The target is a serine protease from Tsukamurella; the sequence shown may be one domain of it.

Target sequence: MIVQPAGSAAMCQLGAILARGNGADQVRYAVVGKDCAAPVGTRIQDVDHKEDTLGTVAATVTGKDGAWSAVAVRLDDGAGFMLMSPPAVVRSGDDVGVHNTGETFRVSIDARGLLLLDGFSSPFGRSGASVFSTKGRLVGISAGTGSLAVPIAELIRTFAAMPGFDGVRLL

Starting binder, the first baseline: MNEILYEILEEFDTDTLEEKLKDVRKGKKTNDLRRMNLNPLAKEQFKEEGMSAREILEDIEETIEAVLEEKRKQ

Every structure here, and every effect on binding, is a computed estimate: plausible, presumably, but not measured.

Q: The first variant carries two mutations, E to Y at position 19 and L to K at position 41. In the baseline, binder E19, on helix 2, hydrogen-bonds to target Q26 and forms a salt bridge with target R169. Binder L41, on helix 3, lies against target K135 and G136. What happens to predicted binding?

A: It is unchanged, and the baseline stays as it is. Y19 still rests on Q26 but has no salt bridge, and K41 keeps only K135. A neutral tyrosine cannot replace glutamate's charge pairing with R169, yet the calculation shows no net cost.

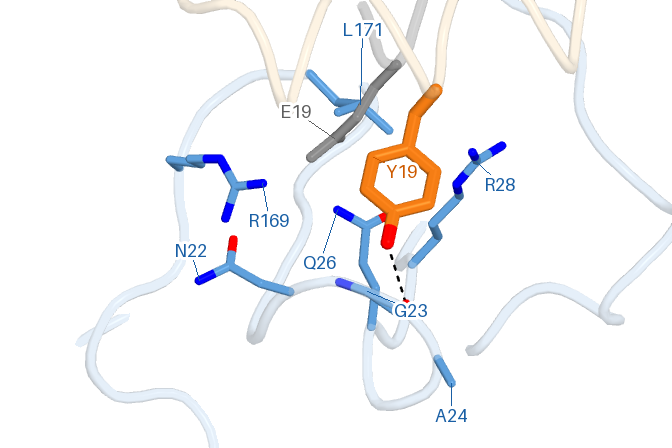
E to Y at binder position 19, near target Q26, R28 and R169, with the old side chain gray, the new one orange and the target's residues blue. The close-ups each come from a single predicted structure, whose polar contacts are dashed; only those that persist from model to model count as bonds in the text.

Q: Next come E to G at position 11 and D to S at position 32. Binder E11, on helix 1, contacts target P86 and R137 and pairs its charge with R137. Binder D32, in a loop, has only slight contact with target F81. Does the variant gain or lose?

A: Neither: predicted binding is about the same, so neither mutation is kept. G11 has almost no contact left, as expected for a residue without a side chain, and S32 is as marginal as D32 was. Binder R34 now touches target D52, which may offset some of the loss.

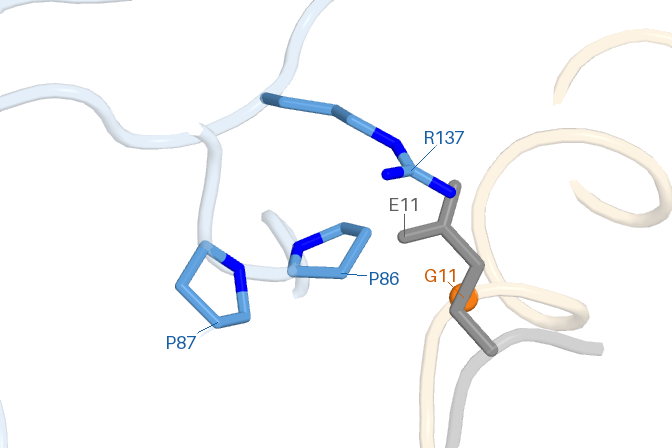
E to G at binder position 11, beside target P86 and R137.

Q: What if two neighboring loop residues change, M to I at position 36 and N to K at position 37? Binder M36 sits against target F81 and L83, and binder N37 against target M84.

A: The calculation sees no real difference, and the baseline stands. I36 moves to target M82. K37 reaches target L83, hydrogen-bonds to S130, and pairs through its backbone with M82 and M84. Elsewhere, binder K20 and L38 lose L83, so the new contacts may simply balance the lost ones.

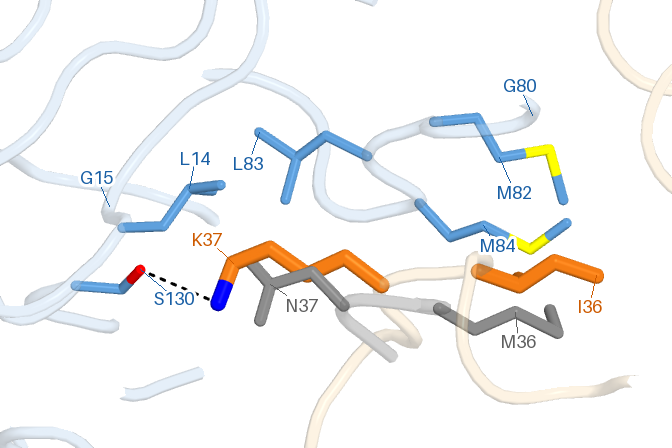
M to I at binder position 36 and N to K at position 37, near target M82, L83, M84 and S130.

Q: Now take I to L at position 8 and F to Y at position 12. Binder I8, on helix 1, rests on target P86. Binder F12, in the loop after that helix, covers target S85 and P86. How does this pair fare?

A: This variant is predicted to bind more tightly than the baseline, and both mutations are carried forward. L8 still meets P86. Y12 also stays on P86, and its side chain hydrogen-bonds to the backbone of S85. That bond is a likely contributor, since phenylalanine has no hydroxyl to make it, though the two changes were not separated.

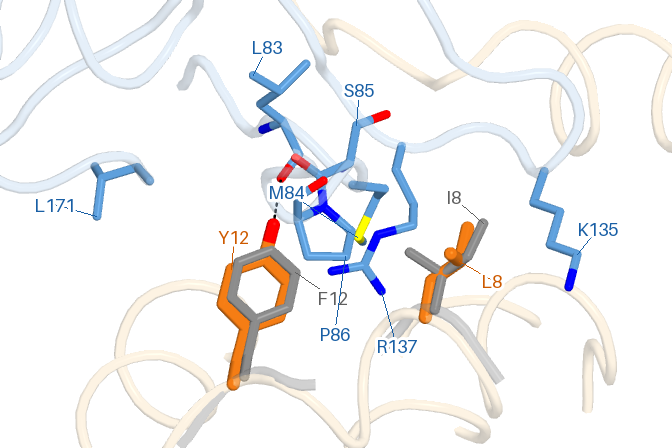
I to L at binder position 8 and F to Y at position 12, near target S85 and P86.

Q: Two greasy residues turn polar in the next variant: L to S at position 9 and V to Q at position 24. Binder L9, on helix 1, has little contact with target M84, while binder V24, on helix 2, rests on target M82. Is the exchange favored?

A: It is disfavored by the calculation, and the baseline is kept. S9 remains marginal, and Q24 loses most of its hold on M82. A polar side chain is probably a poorer partner for methionine here, even though binder Y12 and K20 both gain contact with M84.

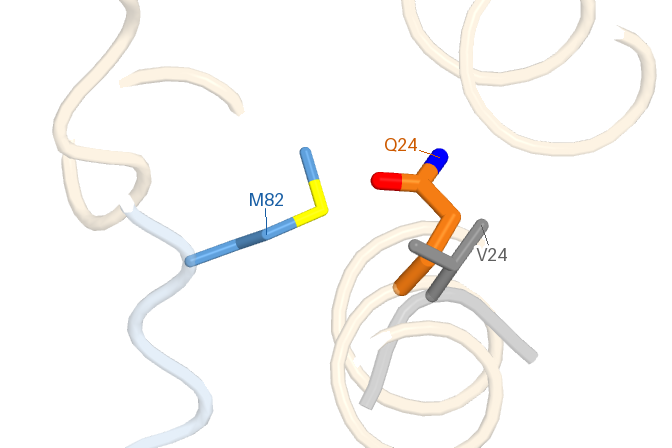
V to Q at binder position 24, facing target M82.

Q: What follows from Y to H at position 12 together with L to E at position 41? Binder Y12 touches target P86 and hydrogen-bonds to the backbone of S85; binder L41 lies on target K135 and G136.

A: Predicted binding is greatly reduced, and the baseline does not move. H12 keeps P86 but not the hydrogen bond to S85, and E41 has no steady contact with the target. Either loss could matter. Charge alone would have suggested that glutamate suits K135, but no such pairing forms.

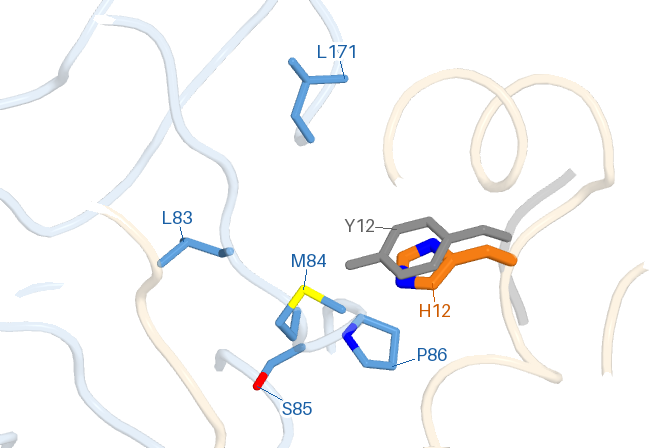
Y to H at binder position 12, near target S85 and P86.

Q: Consider E to D at position 19 and N to L at position 39. Binder E19 holds target Q26 by a hydrogen bond and R169 by a salt bridge. Binder N39, in the loop before helix 3, only brushes target M84, S85, F132 and G136. Does the variant help?

A: It is predicted to weaken binding, so neither mutation is kept. D19 retains both of its partners, and L39 settles on M84 and S85. On paper the contacts look as good as before or better, so they do not explain the drop.

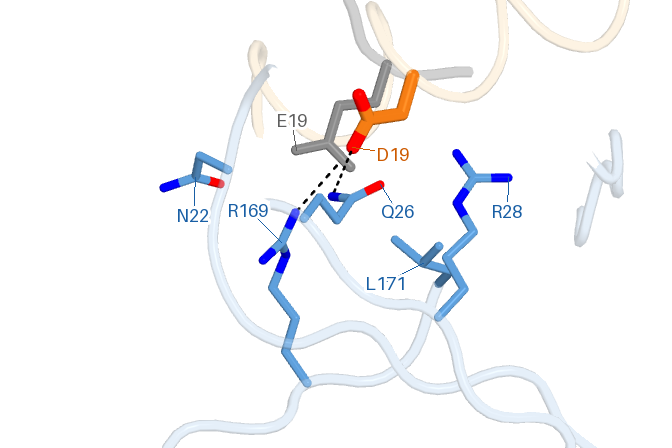
E to D at binder position 19, near target Q26 and R169.

Q: Four mutations now arrive together: L to S at position 9, E to L at position 19, V to Q at position 24 and N to P at position 39. The old residues are those already met: L9 near target M84, E19 bound to Q26 and R169, V24 on M82, and N39 brushing M84, S85, F132 and G136. What is the combined effect?

A: The variant is predicted to strengthen binding by a large margin, and all four mutations enter the baseline. S9 contacts M84, Q24 contacts M82, and P39 sits on F132 and G136, while L19 has little contact. Binder Y12 also gains M84 and L171. Since S9 and Q24 without the other two were predicted to weaken this same baseline, the gain seems to depend on L19, P39 or both.

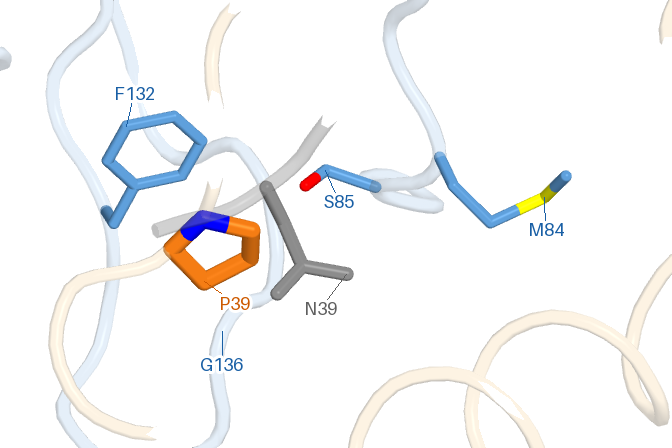
N to P at binder position 39, near target F132 and G136.

Q: With that new baseline, L to F at position 8, L to Q at position 41 and E to D at position 62 are tried. Binder L8 touches target P86 and G136, binder L41 is marginal at target T134, and binder E62, on helix 4, has no steady contact. Better or worse?

A: Predicted binding is improved, and all three mutations are carried forward. F8 spans M84, S85, P86, G136 and R137, while Q41 touches T134 and K135 and its side chain hydrogen-bonds to the backbone of T134. D62 still touches nothing. The larger aromatic ring at position 8 probably helps by covering more surface, but the shares cannot be divided.

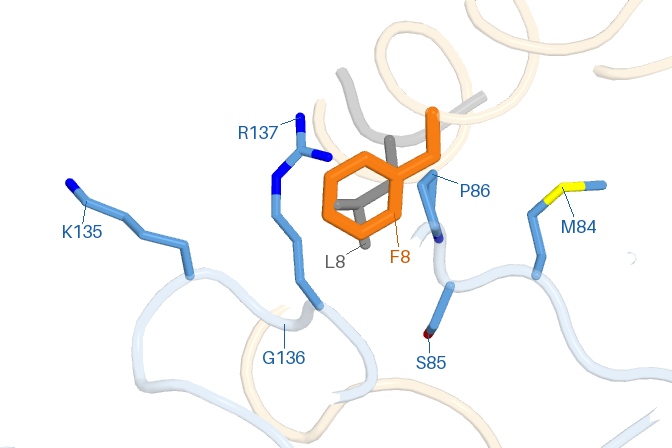
L to F at binder position 8, near target M84, S85, P86, G136 and R137.

Q: How much is lost if F becomes S at position 8 and R becomes S at position 34? Binder F8 has the broad contact just described; binder R34, in a loop, forms a salt bridge with target D48.

A: Overall, nothing: the predicted effect is neutral, and the baseline keeps F8 and R34. S8 holds only M84 and P86, and S34 touches D48 without the salt bridge. Serine is smaller and uncharged, so a loss would be easy to expect; the contacts do not account for its absence.

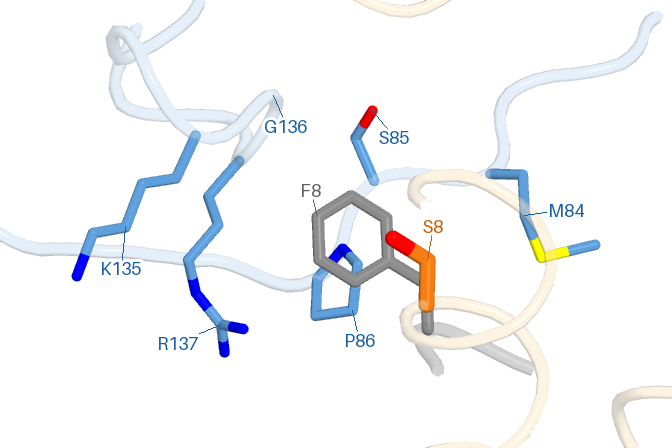
F to S at binder position 8, near target M84, P86, G136 and R137.

Q: The next variant changes Y to F at position 12 and P to R at position 40. Binder Y12 contacts target M84, P86 and L171, and binder P40, at helix 3, rests on target F132. Can the complex absorb both?

A: The pair is predicted to destabilize the complex severely, and it is set aside. The model gives no reliable placement for the variant, so there are no new contacts to read. A charged arginine may suit F132 poorly, but which mutation does the harm stays open.

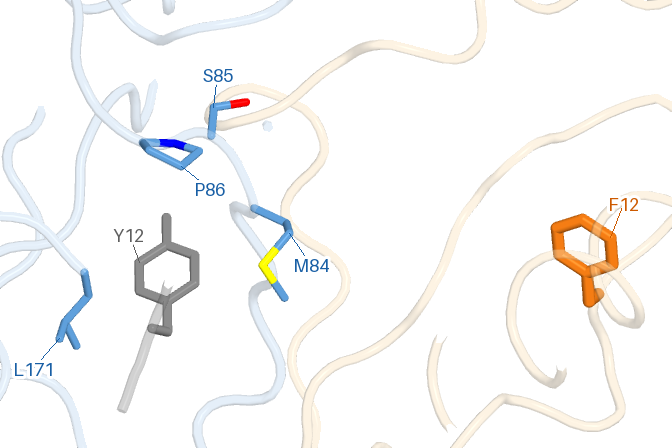
Y to F at binder position 12, laid onto the earlier design's pose beside target M84, P86 and L171.

Q: What do G to V at position 27 and Q to K at position 41 do? Binder G27, on helix 2, is only just in contact with target G80. Binder Q41 touches target T134 and K135 and hydrogen-bonds to the backbone of T134.

A: Together they are favored by the calculation, and both join the baseline. V27 now covers G80 and F81, whereas K41 gives up the hydrogen bond and nearly all its contact. The gain therefore more likely comes from V27, whose nonpolar side chain suits F81.

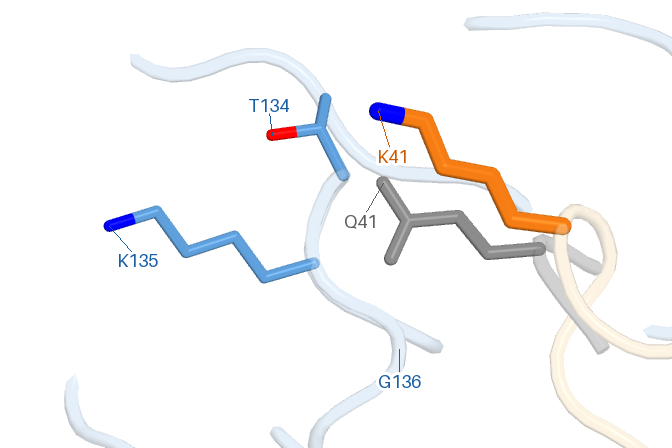
Q to K at binder position 41, near target T134 and K135.

Q: Three mutations come next: K to L at position 20, D to E at position 32 and R to L at position 35. The side chain of binder K20 hydrogen-bonds to the backbone of target L83 and L171. Binder D32 hydrogen-bonds to H49, though it sits near the like-charged D46 and D48. Binder R35 forms salt bridges with D46 and D52 and also bonds to G80 and M82. Does the complex hold?

A: This variant is predicted to bind far more weakly, and the baseline is unchanged. L20 and L35 are left with slight contacts, and E32 loses H49 and sits near D52. Leucine cannot form salt bridges with D46 and D52, a likely part of the cost.

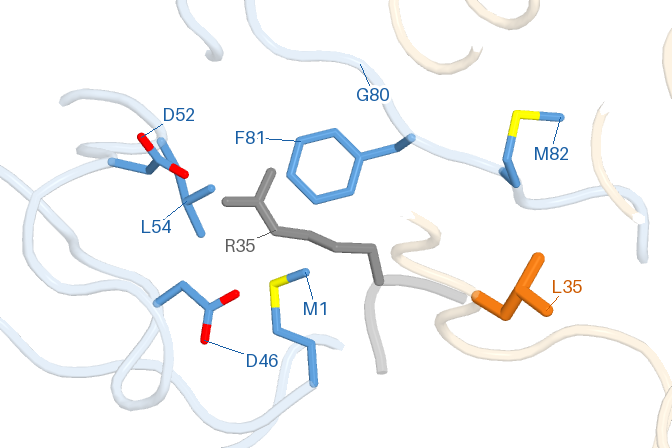
R to L at binder position 35, near target D46, D52, G80 and M82.

Q: Are gentler swaps tolerated? Here Q becomes E at position 24, K becomes R at 26, R becomes K at 34 and P becomes E at 39. Binder Q24 rests on target M82; K26 contacts G78 and G80 and hydrogen-bonds to the backbone of D77, despite lying near R28; R34 pairs with D48; P39 touches G136.

A: Not as a set: predicted binding is reduced, and none is kept. All four new residues hold the same contacts as the old ones, so the contacts do not explain the result.

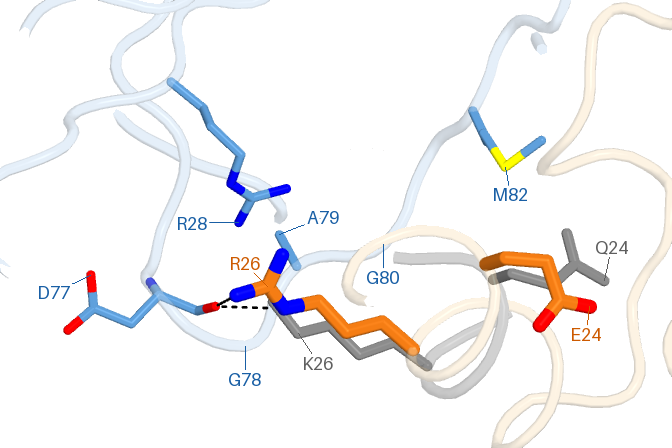
Q to E at binder position 24 and K to R at position 26, near target D77, G78, G80 and M82.

Q: What about F to D at position 8, Y to F at position 12 and Q to F at position 24? Binder F8 covers target M84 through P86, G136 and R137; binder Y12 hydrogen-bonds to the backbone of S85; binder Q24 sits on M82.

A: The trio is predicted to weaken binding, and the baseline remains. D8 gains a salt bridge with R137 but otherwise keeps only P86. F12 still covers M84, S85 and P86, without the hydrogen bond, and F24 stays on M82. Losing tyrosine's hydroxyl is one plausible cost among three changes.

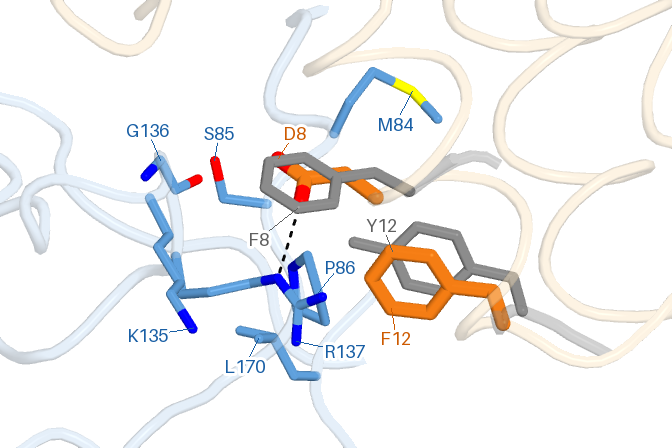
F to D at binder position 8 and Y to F at position 12, near target S85, P86 and R137.

Q: Finally for the loops, D to N at position 32 and P to Y at position 39 are paired. Binder D32 hydrogen-bonds to target H49, and binder P39 touches target G136. Does a bigger residue at 39 pay?

A: Not in this pairing, which is predicted to bind more weakly; the baseline is retained. Y39 reaches F132, K135 and G136, but N32 loses its bond to H49, binder P40 loses F132, and binder K43 loses its hydrogen bond to N100. Those losses may outweigh the larger ring's contacts.

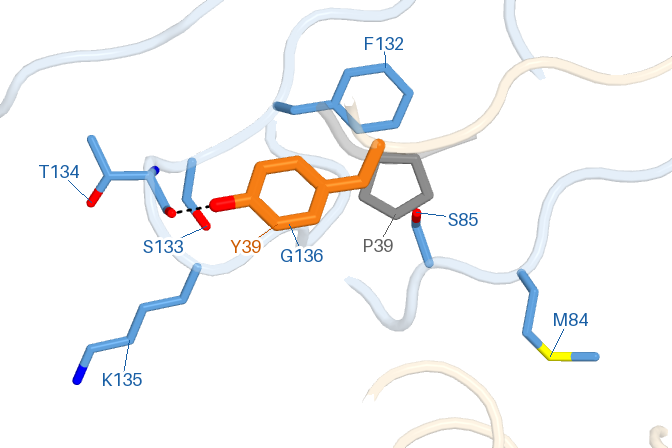
P to Y at binder position 39, near target F132, K135 and G136.

The overall best is therefore the baseline set by the variant with V27 and K41, predicted to bind far more tightly than the start: MNEILYEFSEEYDTDTLELKLKDQRKVKKTNDLRRMNLPPKAKEQFKEEGMSAREILEDIEDTIEAVLEEKRKQ

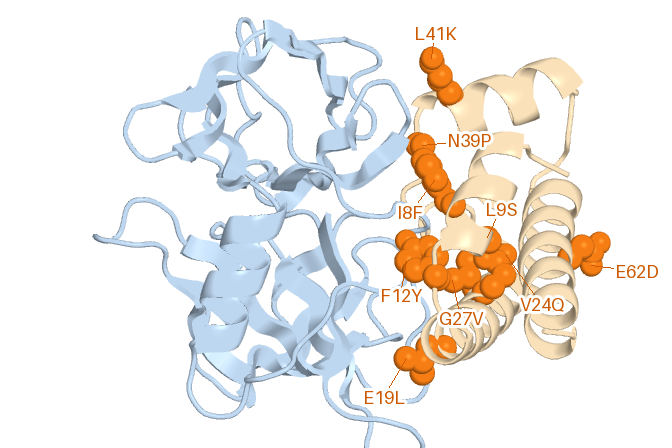
The whole final complex, with the target pale blue, the binder pale orange and the side chains that differ from the start shown as orange spheres.

Q: What does this target want from a binder, as far as the predictions go?

A: They favor a tyrosine at position 12, touching M84 and P86 while bonding to the backbone of S85. Histidine and phenylalanine there both appear only in weaker variants, always with other changes. Beside it, position 8 accepts a broad aromatic, but serine came out even in a paired test, so size there is helpful at most. Position 27 favors a small nonpolar side chain against G80 and F81.

Around the acidic residues D46, D48 and D52, the binder's arginines fit by charge. R35 looks the more important; R34 became serine without predicted loss, in company with another change. K20 also appears worth keeping, though it was tested only alongside R35 and D32. At position 39, proline is favored over the leucine, glutamate and tyrosine tried, and more contact there did not mean tighter predicted binding.

What to avoid, with the doubt that shared variants leave: removing the hydroxyl at 12, stripping the charge from 35, and placing arginine at 40 against F132 or glutamate at 41. A salt bridge is not a guarantee either, since losing those at positions 11 and 19 did not by itself bring a predicted penalty in the variants tried.